# Side-chain replacements in a minibinder against a DUF1827 family protein

The target is a DUF1827 family protein from Lapidilactobacillus.

Target sequence: MRLFDVTNNFRDLVHHQLAGTDANLVKVYSLGNVTVLHTKAPTHEEILLKSDHRNIRDDEVNFVVESLTHLNSDQLEVIHGHHLAEVSINLPIAQ

Starting minibinder: SRELYRLYRKAKRLAREKLGGVNPKLAKEVIDMFDNAMRAYEGNPEKEEEAKAFFRFAITLLQM

Computed backbone of the complex, before any changes:
Amino acid sequence: MRLFDVTNNFRDLVHHQLAGTDANLVKVYSLGNVTVLHTKAPTHEEILLKSDHRNIRDDEVNFVVESLTHLNSDQLEVIHGHHLAEVSINLPIAQ
Amino acid sequence: SRELYRLYRKAKRLAREKLGGVNPKLAKEVIDMFDNAMRAYEGNPEKEEEAKAFFRFAITLLQM
Repeated sequence: MRLFDVTNNFRDLVHHQLAGTDANLVKVYSLGNVTVLHTKAPTHEEILLKSDHRNIRDDEVNFVVESLTHLNSDQLEVIHGHHLAEVSINLPIAQ
Repeated sequence: SRELYRLYRKAKRLAREKLGGVNPKLAKEVIDMFDNAMRAYEGNPEKEEEAKAFFRFAITLLQM
């Protein structure tokens, strides 16, 4: 599996979709046909994996988390939903 | 590729439906990006799976 950084292609579209939230875009990736959205809010970072046609596999979540954070998904809060997985990373005290 | 063309048409339709009224400048930019991506695929057909993934990705973002 390989992540492709597509942030430059989709920055304006993602910014439009995030309008009205406190989340700022960090990076956008494609993992094959899975969308990976990395955002940052004041108290946490989130990684959203989403598909238009299937549920997200655990190995996809693990790969993305390890690639972007150098942590195992067991060290984070992961919520699976319909065709998505949401990973929450609490930010440390330095704020 | 039938699937690639289907995804491309769907992505453009969603861009017009979701953005065309509220942000027509962004709608045009996004549709131009899709047209350029399809043109790049036509010049380099070995990248068919990457092109499919690109449009599935765009569809996902437009449906957020």

All structures and effects on binding are computed rather than measured, each outcome reflecting how a structure prediction model scores the interface.

## 1. L61Y

Leu61, in the binder's third helix, lies against target Phe10, Leu13, Val14 and Thr35, and its backbone hydrogen-bonds to Gln17. With tyrosine here, the design is far inferior by the score. The variant has no reliable placement on the target, perhaps because this largely nonpolar site cannot accommodate a bulky, hydroxyl-bearing ring. The starting design remains the running best.

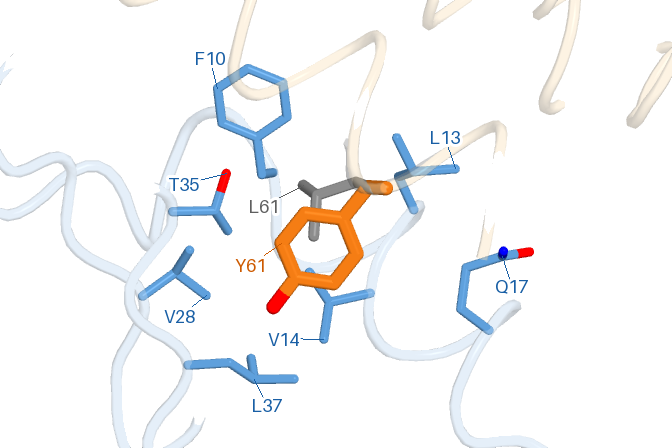
L61Y, laid onto the earlier pose, with the old side chain in gray, the new in orange and target residues, including Phe10, Leu13 and Val14, in blue. Each close-up shows one of several predicted models, with close polar atoms joined by dashes; some don't hold up in repeat predictions, and the text doesn't count them.

## 2. R56N+L62N

Both replacements fall in the third helix. Binder Arg56 contacts target Asn33, forms a salt bridge with Asp52 and hydrogen-bonds to His53, while binder Leu62 touches target Leu13. The pair scores as far inferior and is dropped. No dependable complex emerges. Losing either the charge pairing or the nonpolar contact could be responsible.

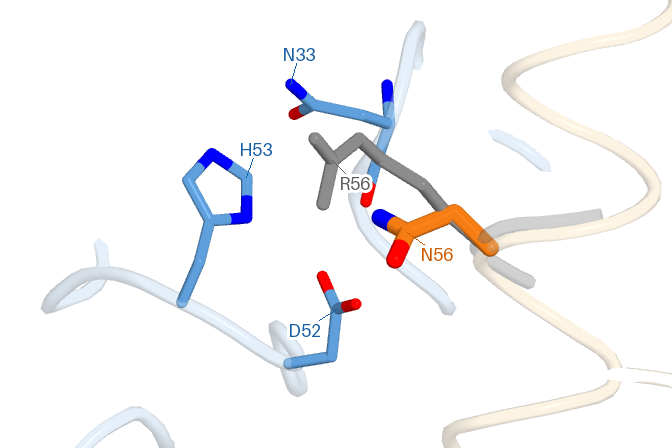
R56N, overlaid on the earlier pose beside target Asn33, Asp52 and His53.

## 3. A53L

Ala53, also in the binder's third helix, only grazes target loop residues Gly32 and Asn33. The leucine variant is inferior by the score and is not kept. Its binding mode is uncertain, but a larger, branched side chain may fit poorly beside the loop in this design.

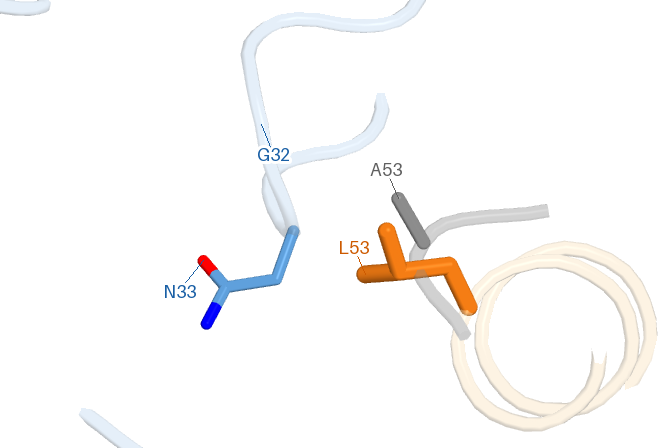
A53L near target Gly32 and Asn33.

## 4. L26F+Q63Y

Leu26, in the binder's second helix, rests against target Asp12 and His16, and binder Gln63, in the third, just reaches target Asp52. By the score, the doubly aromatic variant is inferior to the running best. The prediction does not settle on a complex. Added bulk is a plausible cause, though it cannot be assigned to either position.

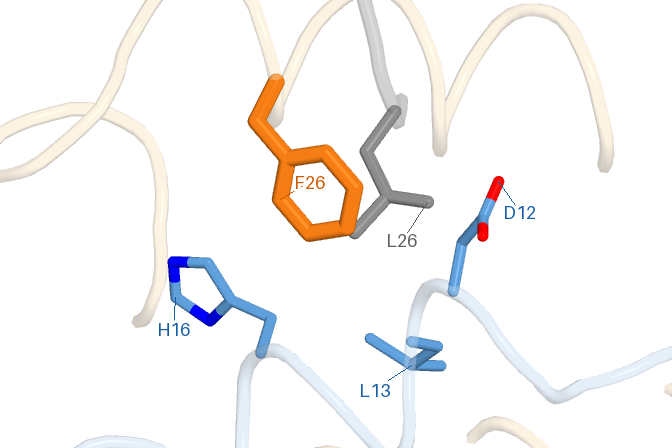
L26F with target Asp12, Leu13 and His16.

## 5. L26M+A58P

This step changes binder Leu26, beside target Asp12 and His16, together with binder Ala58, which meets target Phe10 from the third helix. The result is far inferior by the score and is discarded. There is no trustworthy pose to inspect. Proline lacks the backbone amide hydrogen that a helix uses and may distort this one, although the methionine could also contribute.

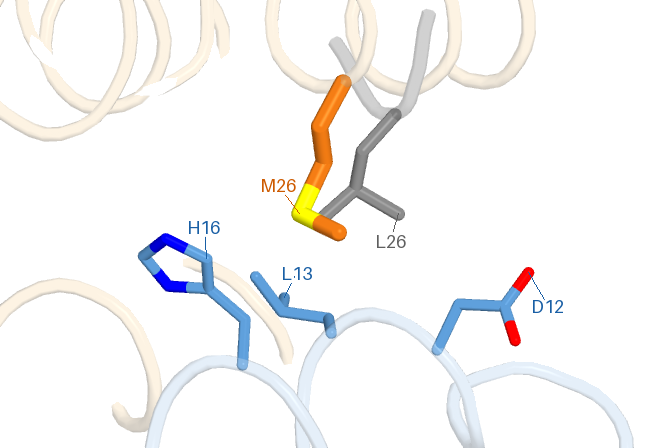
L26M with target Asp12, Leu13 and His16.

## 6. F57Y+M64N

Phe57, in the binder's third helix, reaches target Val6, Phe10, Val28, Ser30 and Thr35, while the binder's terminal Met64 touches target Leu37. The variant scores as far inferior, leaving the running best unchanged. Its position on the target is unresolved. Both replacements add polarity at largely nonpolar contacts, and tyrosine also lengthens a large side chain, so either might be costly.

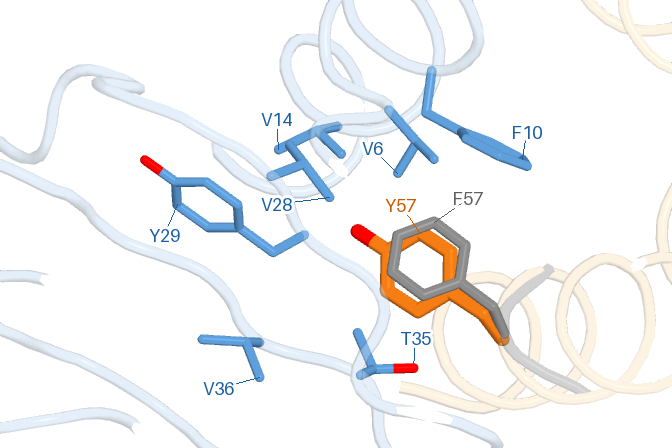
F57Y, superimposed on the earlier pose among target residues including Val6, Phe10, Val28 and Thr35.

## 7. N23S+L61F

Binder loop residue Asn23 hydrogen-bonds to target His16, and binder Leu61 sits among target Phe10, Leu13, Val14 and Thr35. Together the replacements are far inferior by the score, and neither is retained. No reliable interface is predicted. Step 1 suggests that a ring at position 61 is too bulky, but the shorter serine might also lose the hydrogen bond.

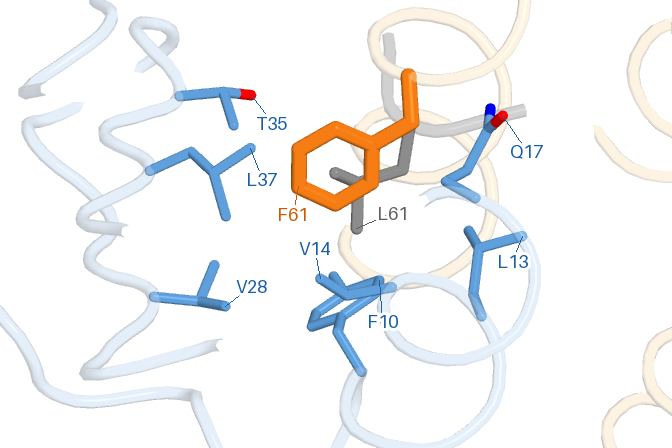
L61F among target residues including Phe10, Leu13, Val14 and Thr35.

## 8. E29G+F34L

In the binder's second helix, Glu29 lies near the likewise negative target Asp12, and Phe34 makes marginal contact with target Phe10. This variant is superior by the score and becomes the running best. Neither new residue touches the target consistently, while binder Ala53 now settles against target Asn33. Relief of charge repulsion is a reasonable explanation, but the leucine may also adjust helix packing, and the two effects are not separated.

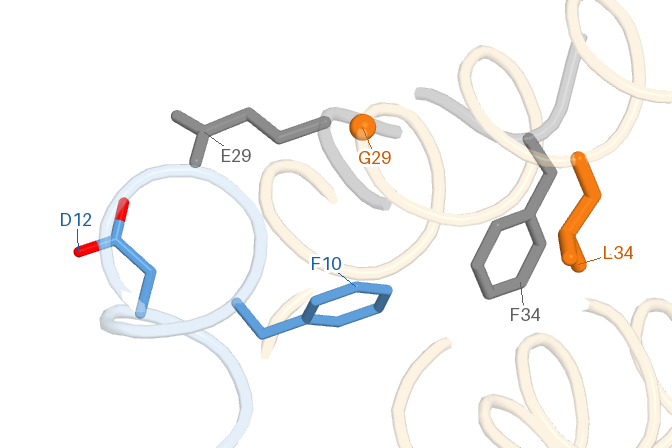
E29G+F34L with target Phe10 and Asp12.

## 9. F54I

Phe54, in the binder's third helix, leans on target Phe10. Isoleucine is inferior by the score, so phenylalanine stays. The new side chain only brushes target Asn9 and Phe10, and binder Ala53, Arg56 and Ile59 lose packing against target Asn33, His53 and Asp52, respectively. The ring probably both covers Phe10 and helps seat the helix against the target's loops.

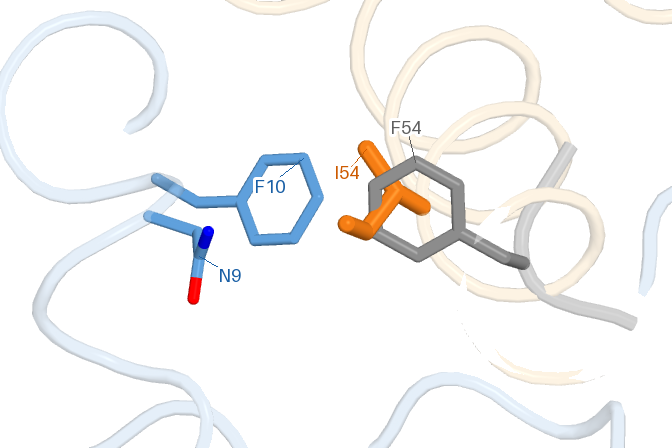
F54I beside target Asn9 and Phe10.

## 10. L61Y

Tyrosine again replaces binder Leu61, the neighbour of target Phe10, Leu13, Val14 and Thr35, now in the design carrying E29G+F34L. It scores as far inferior to the running best. Once more the binder cannot be placed with confidence, suggesting that the poor fit is local and unrelieved by the second-helix changes.

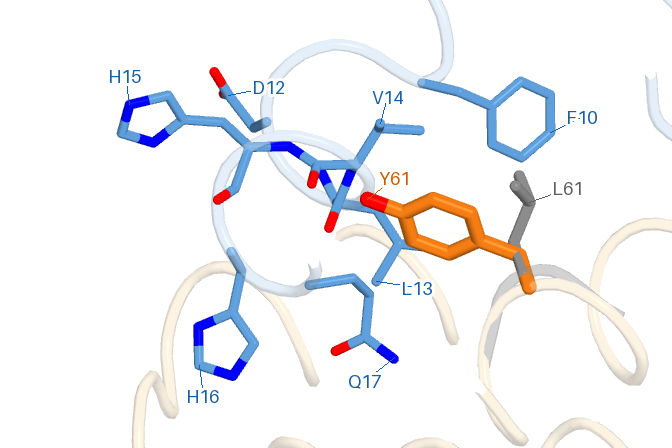
L61Y, laid onto the earlier pose near target residues including Phe10, Leu13, Val14 and Gln17.

## 11. L19Y+L62F

Leu19, in the binder's first helix, contacts target Leu13 and His16, and binder Leu62 also meets Leu13. The score rates the combination far inferior, and both leucines stay. The predicted arrangement is too uncertain to read, though one or both rings may crowd the surface around target Leu13.

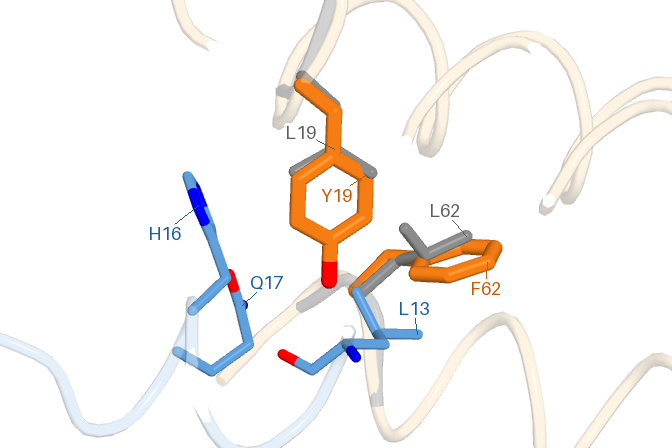
L19Y+L62F, overlaid on the earlier pose with target Leu13, His16 and Gln17.

## 12. G43E

Gly43, in the binder's second helix, has no persistent contact with the target. The glutamate variant is superior by the score, and G43E joins the running best. Glu43 has no steady target partner either, so contacts do not explain the gain. Glutamate favors helices more than glycine does and may stabilize the binder's own fold.

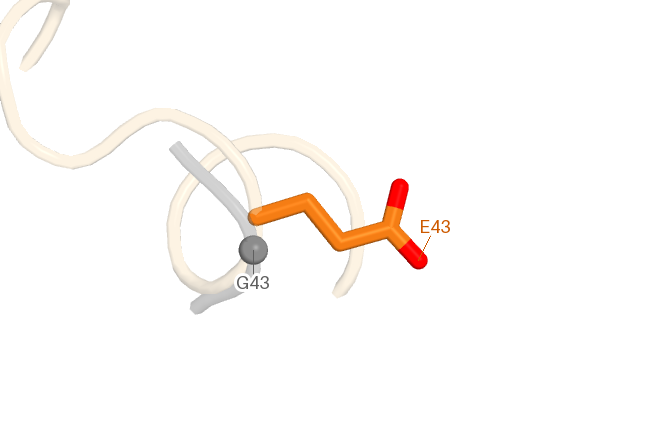
G43E, with no target residue close enough to be drawn.

## 13. F57A

In the running best, binder Phe57 spans target Val6, Phe10, Val28, Tyr29, Ser30 and Thr35. Reducing it to alanine gives a design that is far superior by the score, and the replacement is carried forward.

Ala57 touches only target Phe10 and Thr35. Elsewhere, binder Asn23 regains the packing and hydrogen bond with target His16 seen at the start, and binder Met33 again meets target Asn9. Binder Leu19 and Ala53 lose contact with target Leu13 and Asn33, respectively. The ring may have propped the third helix away from a better seating, which would also fit the result with tyrosine in step 6. A side chain can thus have many neighbours and still hinder the predicted fit.

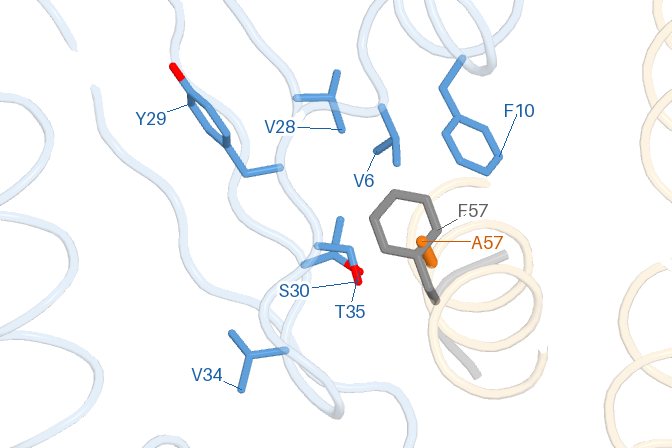
F57A facing target residues including Val6, Phe10, Val28, Ser30 and Thr35.

## 14. A53M

Binder Ala53 now lies against target Gly32. Methionine is about level by the score, and alanine is retained. Met53 reaches target Phe4 and Ser30, and binder Val30 gains contact with target Leu13, but binder Arg56 no longer rests against target Asn33. These changes may cancel. The contrast with leucine in step 3 could reflect methionine's flexibility or the intervening replacements, such as the removal of the nearby Phe57 ring.

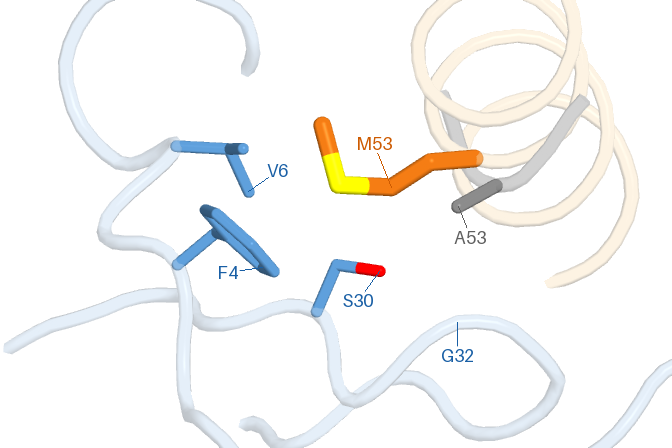
A53M with target Phe4, Val6, Ser30 and Gly32.

## 15. A58K+T60E

In the third helix, binder Ala58 abuts target Phe10, while binder Thr60 contacts target Thr35 and Lys50 and hydrogen-bonds to the backbone of Asp52. The charged pair is far inferior by the score and is set aside. No credible pose results. Lysine may be too large and polar beside Phe10, and glutamate, despite the nearby positive Lys50, cannot donate a hydrogen bond as threonine can. Either could account for the loss.

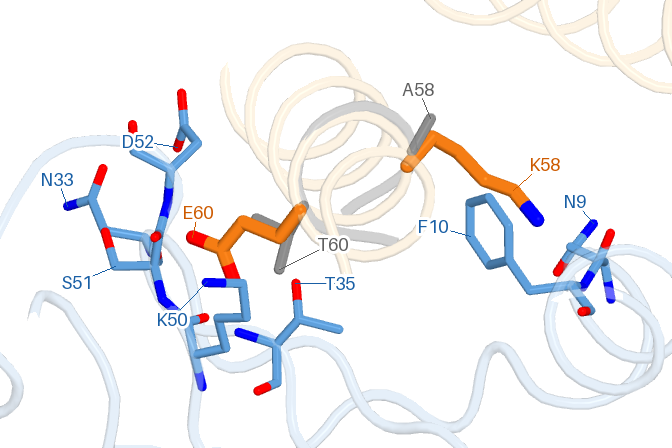
A58K+T60E, superimposed on the earlier pose near target residues including Phe10, Thr35, Lys50 and Asp52.

## 16. L61N

Binder Leu61 still occupies the site formed by target Phe10, Leu13, Val14 and Thr35. Asparagine scores as inferior to the running best. It keeps contact with Leu13 and Val14 and the backbone hydrogen bond to target Gln17, but loses Phe10 and Thr35. Binder Thr60 also loses its bond to the target Asp52 backbone. Taken with the aromatic variants, this suggests a site suited to a nonpolar side chain of about leucine's size.

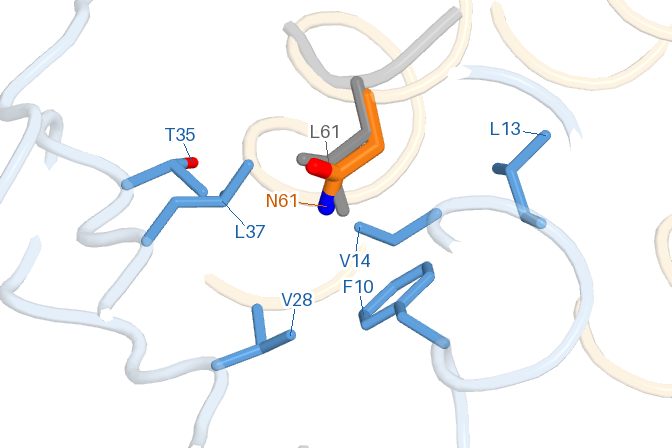
L61N among target residues including Phe10, Leu13, Val14 and Thr35.

## 17. L26E

Binder Leu26 covers Asp12, Leu13 and His16 on the target helix. By the score glutamate is inferior, and it is not adopted. Glu26 hydrogen-bonds to His16 but gives up leucine's packing. Binder Asn23 loses its own bond and contact with that histidine, while binder Met64 gains target Lys50. The new hydrogen bond seems merely to displace an existing one, while bringing negative charge toward Asp12.

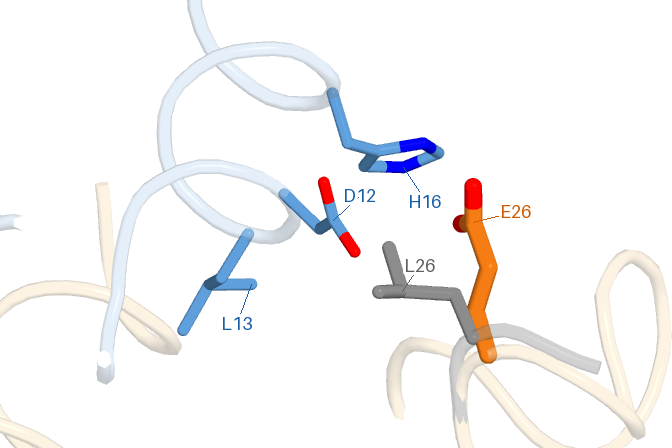
L26E beside target Asp12, Leu13 and His16.

## 18. L19I

Binder Leu19 touches target His16 in the running best. Its isomer isoleucine scores about the same, and leucine stays. Ile19 contacts target Leu13 instead, and binder Met64 gains a backbone hydrogen bond to target Gln17. Meanwhile binder Asn23 loses its bond to His16, and binder Leu61 its contact with Leu13. The exchange appears to redistribute contacts without net benefit.

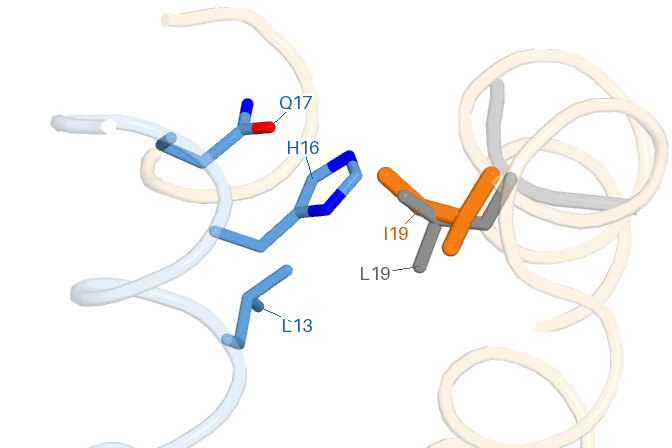
L19I with target Leu13, His16 and Gln17.

## The resulting design and the target's preferences

The best design overall carries E29G+F34L+G43E+F57A. It is far superior to the start by the score, and its interface is predicted with confidence.

Final sequence: SRELYRLYRKAKRLAREKLGGVNPKLAKGVIDMLDNAMRAYEENPEKEEEAKAFFRAAITLLQM

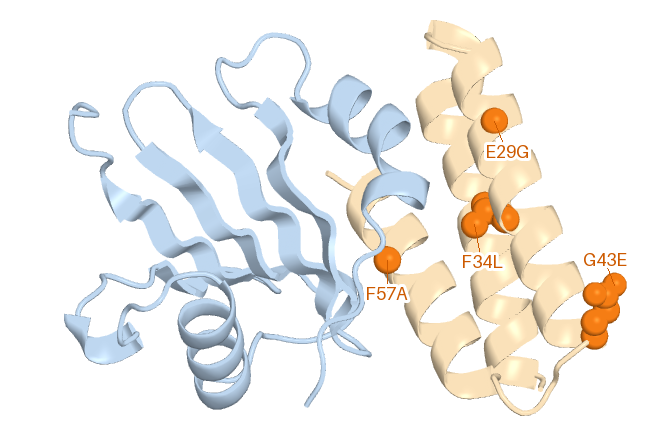
The final complex, with the target in pale blue, the binder in pale orange and the side chains that differ from the start as orange spheres.

The predictions favor a binder whose third helix fits closely over target Phe10, Leu13, Val14 and Thr35. On that helix they prefer an aromatic ring at 54, a small residue at 57 and leucine at 61, where both tyrosine and asparagine lower the score. Binder Ala58 and Leu62 extend this nonpolar face, while Arg56 and Thr60 make polar contacts with the target loop around Asp52. The case for keeping these four rests on modelled contacts and paired replacements only.

Along the target helix, the favored design has nonpolar binder Leu26 against target Leu13 and His16, with binder Asn23 hydrogen-bonding to the histidine. Binder position 19 tolerates isoleucine, and 53 tolerates methionine in the design carrying Ala57. Away from the interface, glutamate is preferred to glycine at 43. The predictions argue against rings at 57 and 61 and, less directly, against acidic side chains near target Asp12, proline within the third helix and added charge beside target Phe10.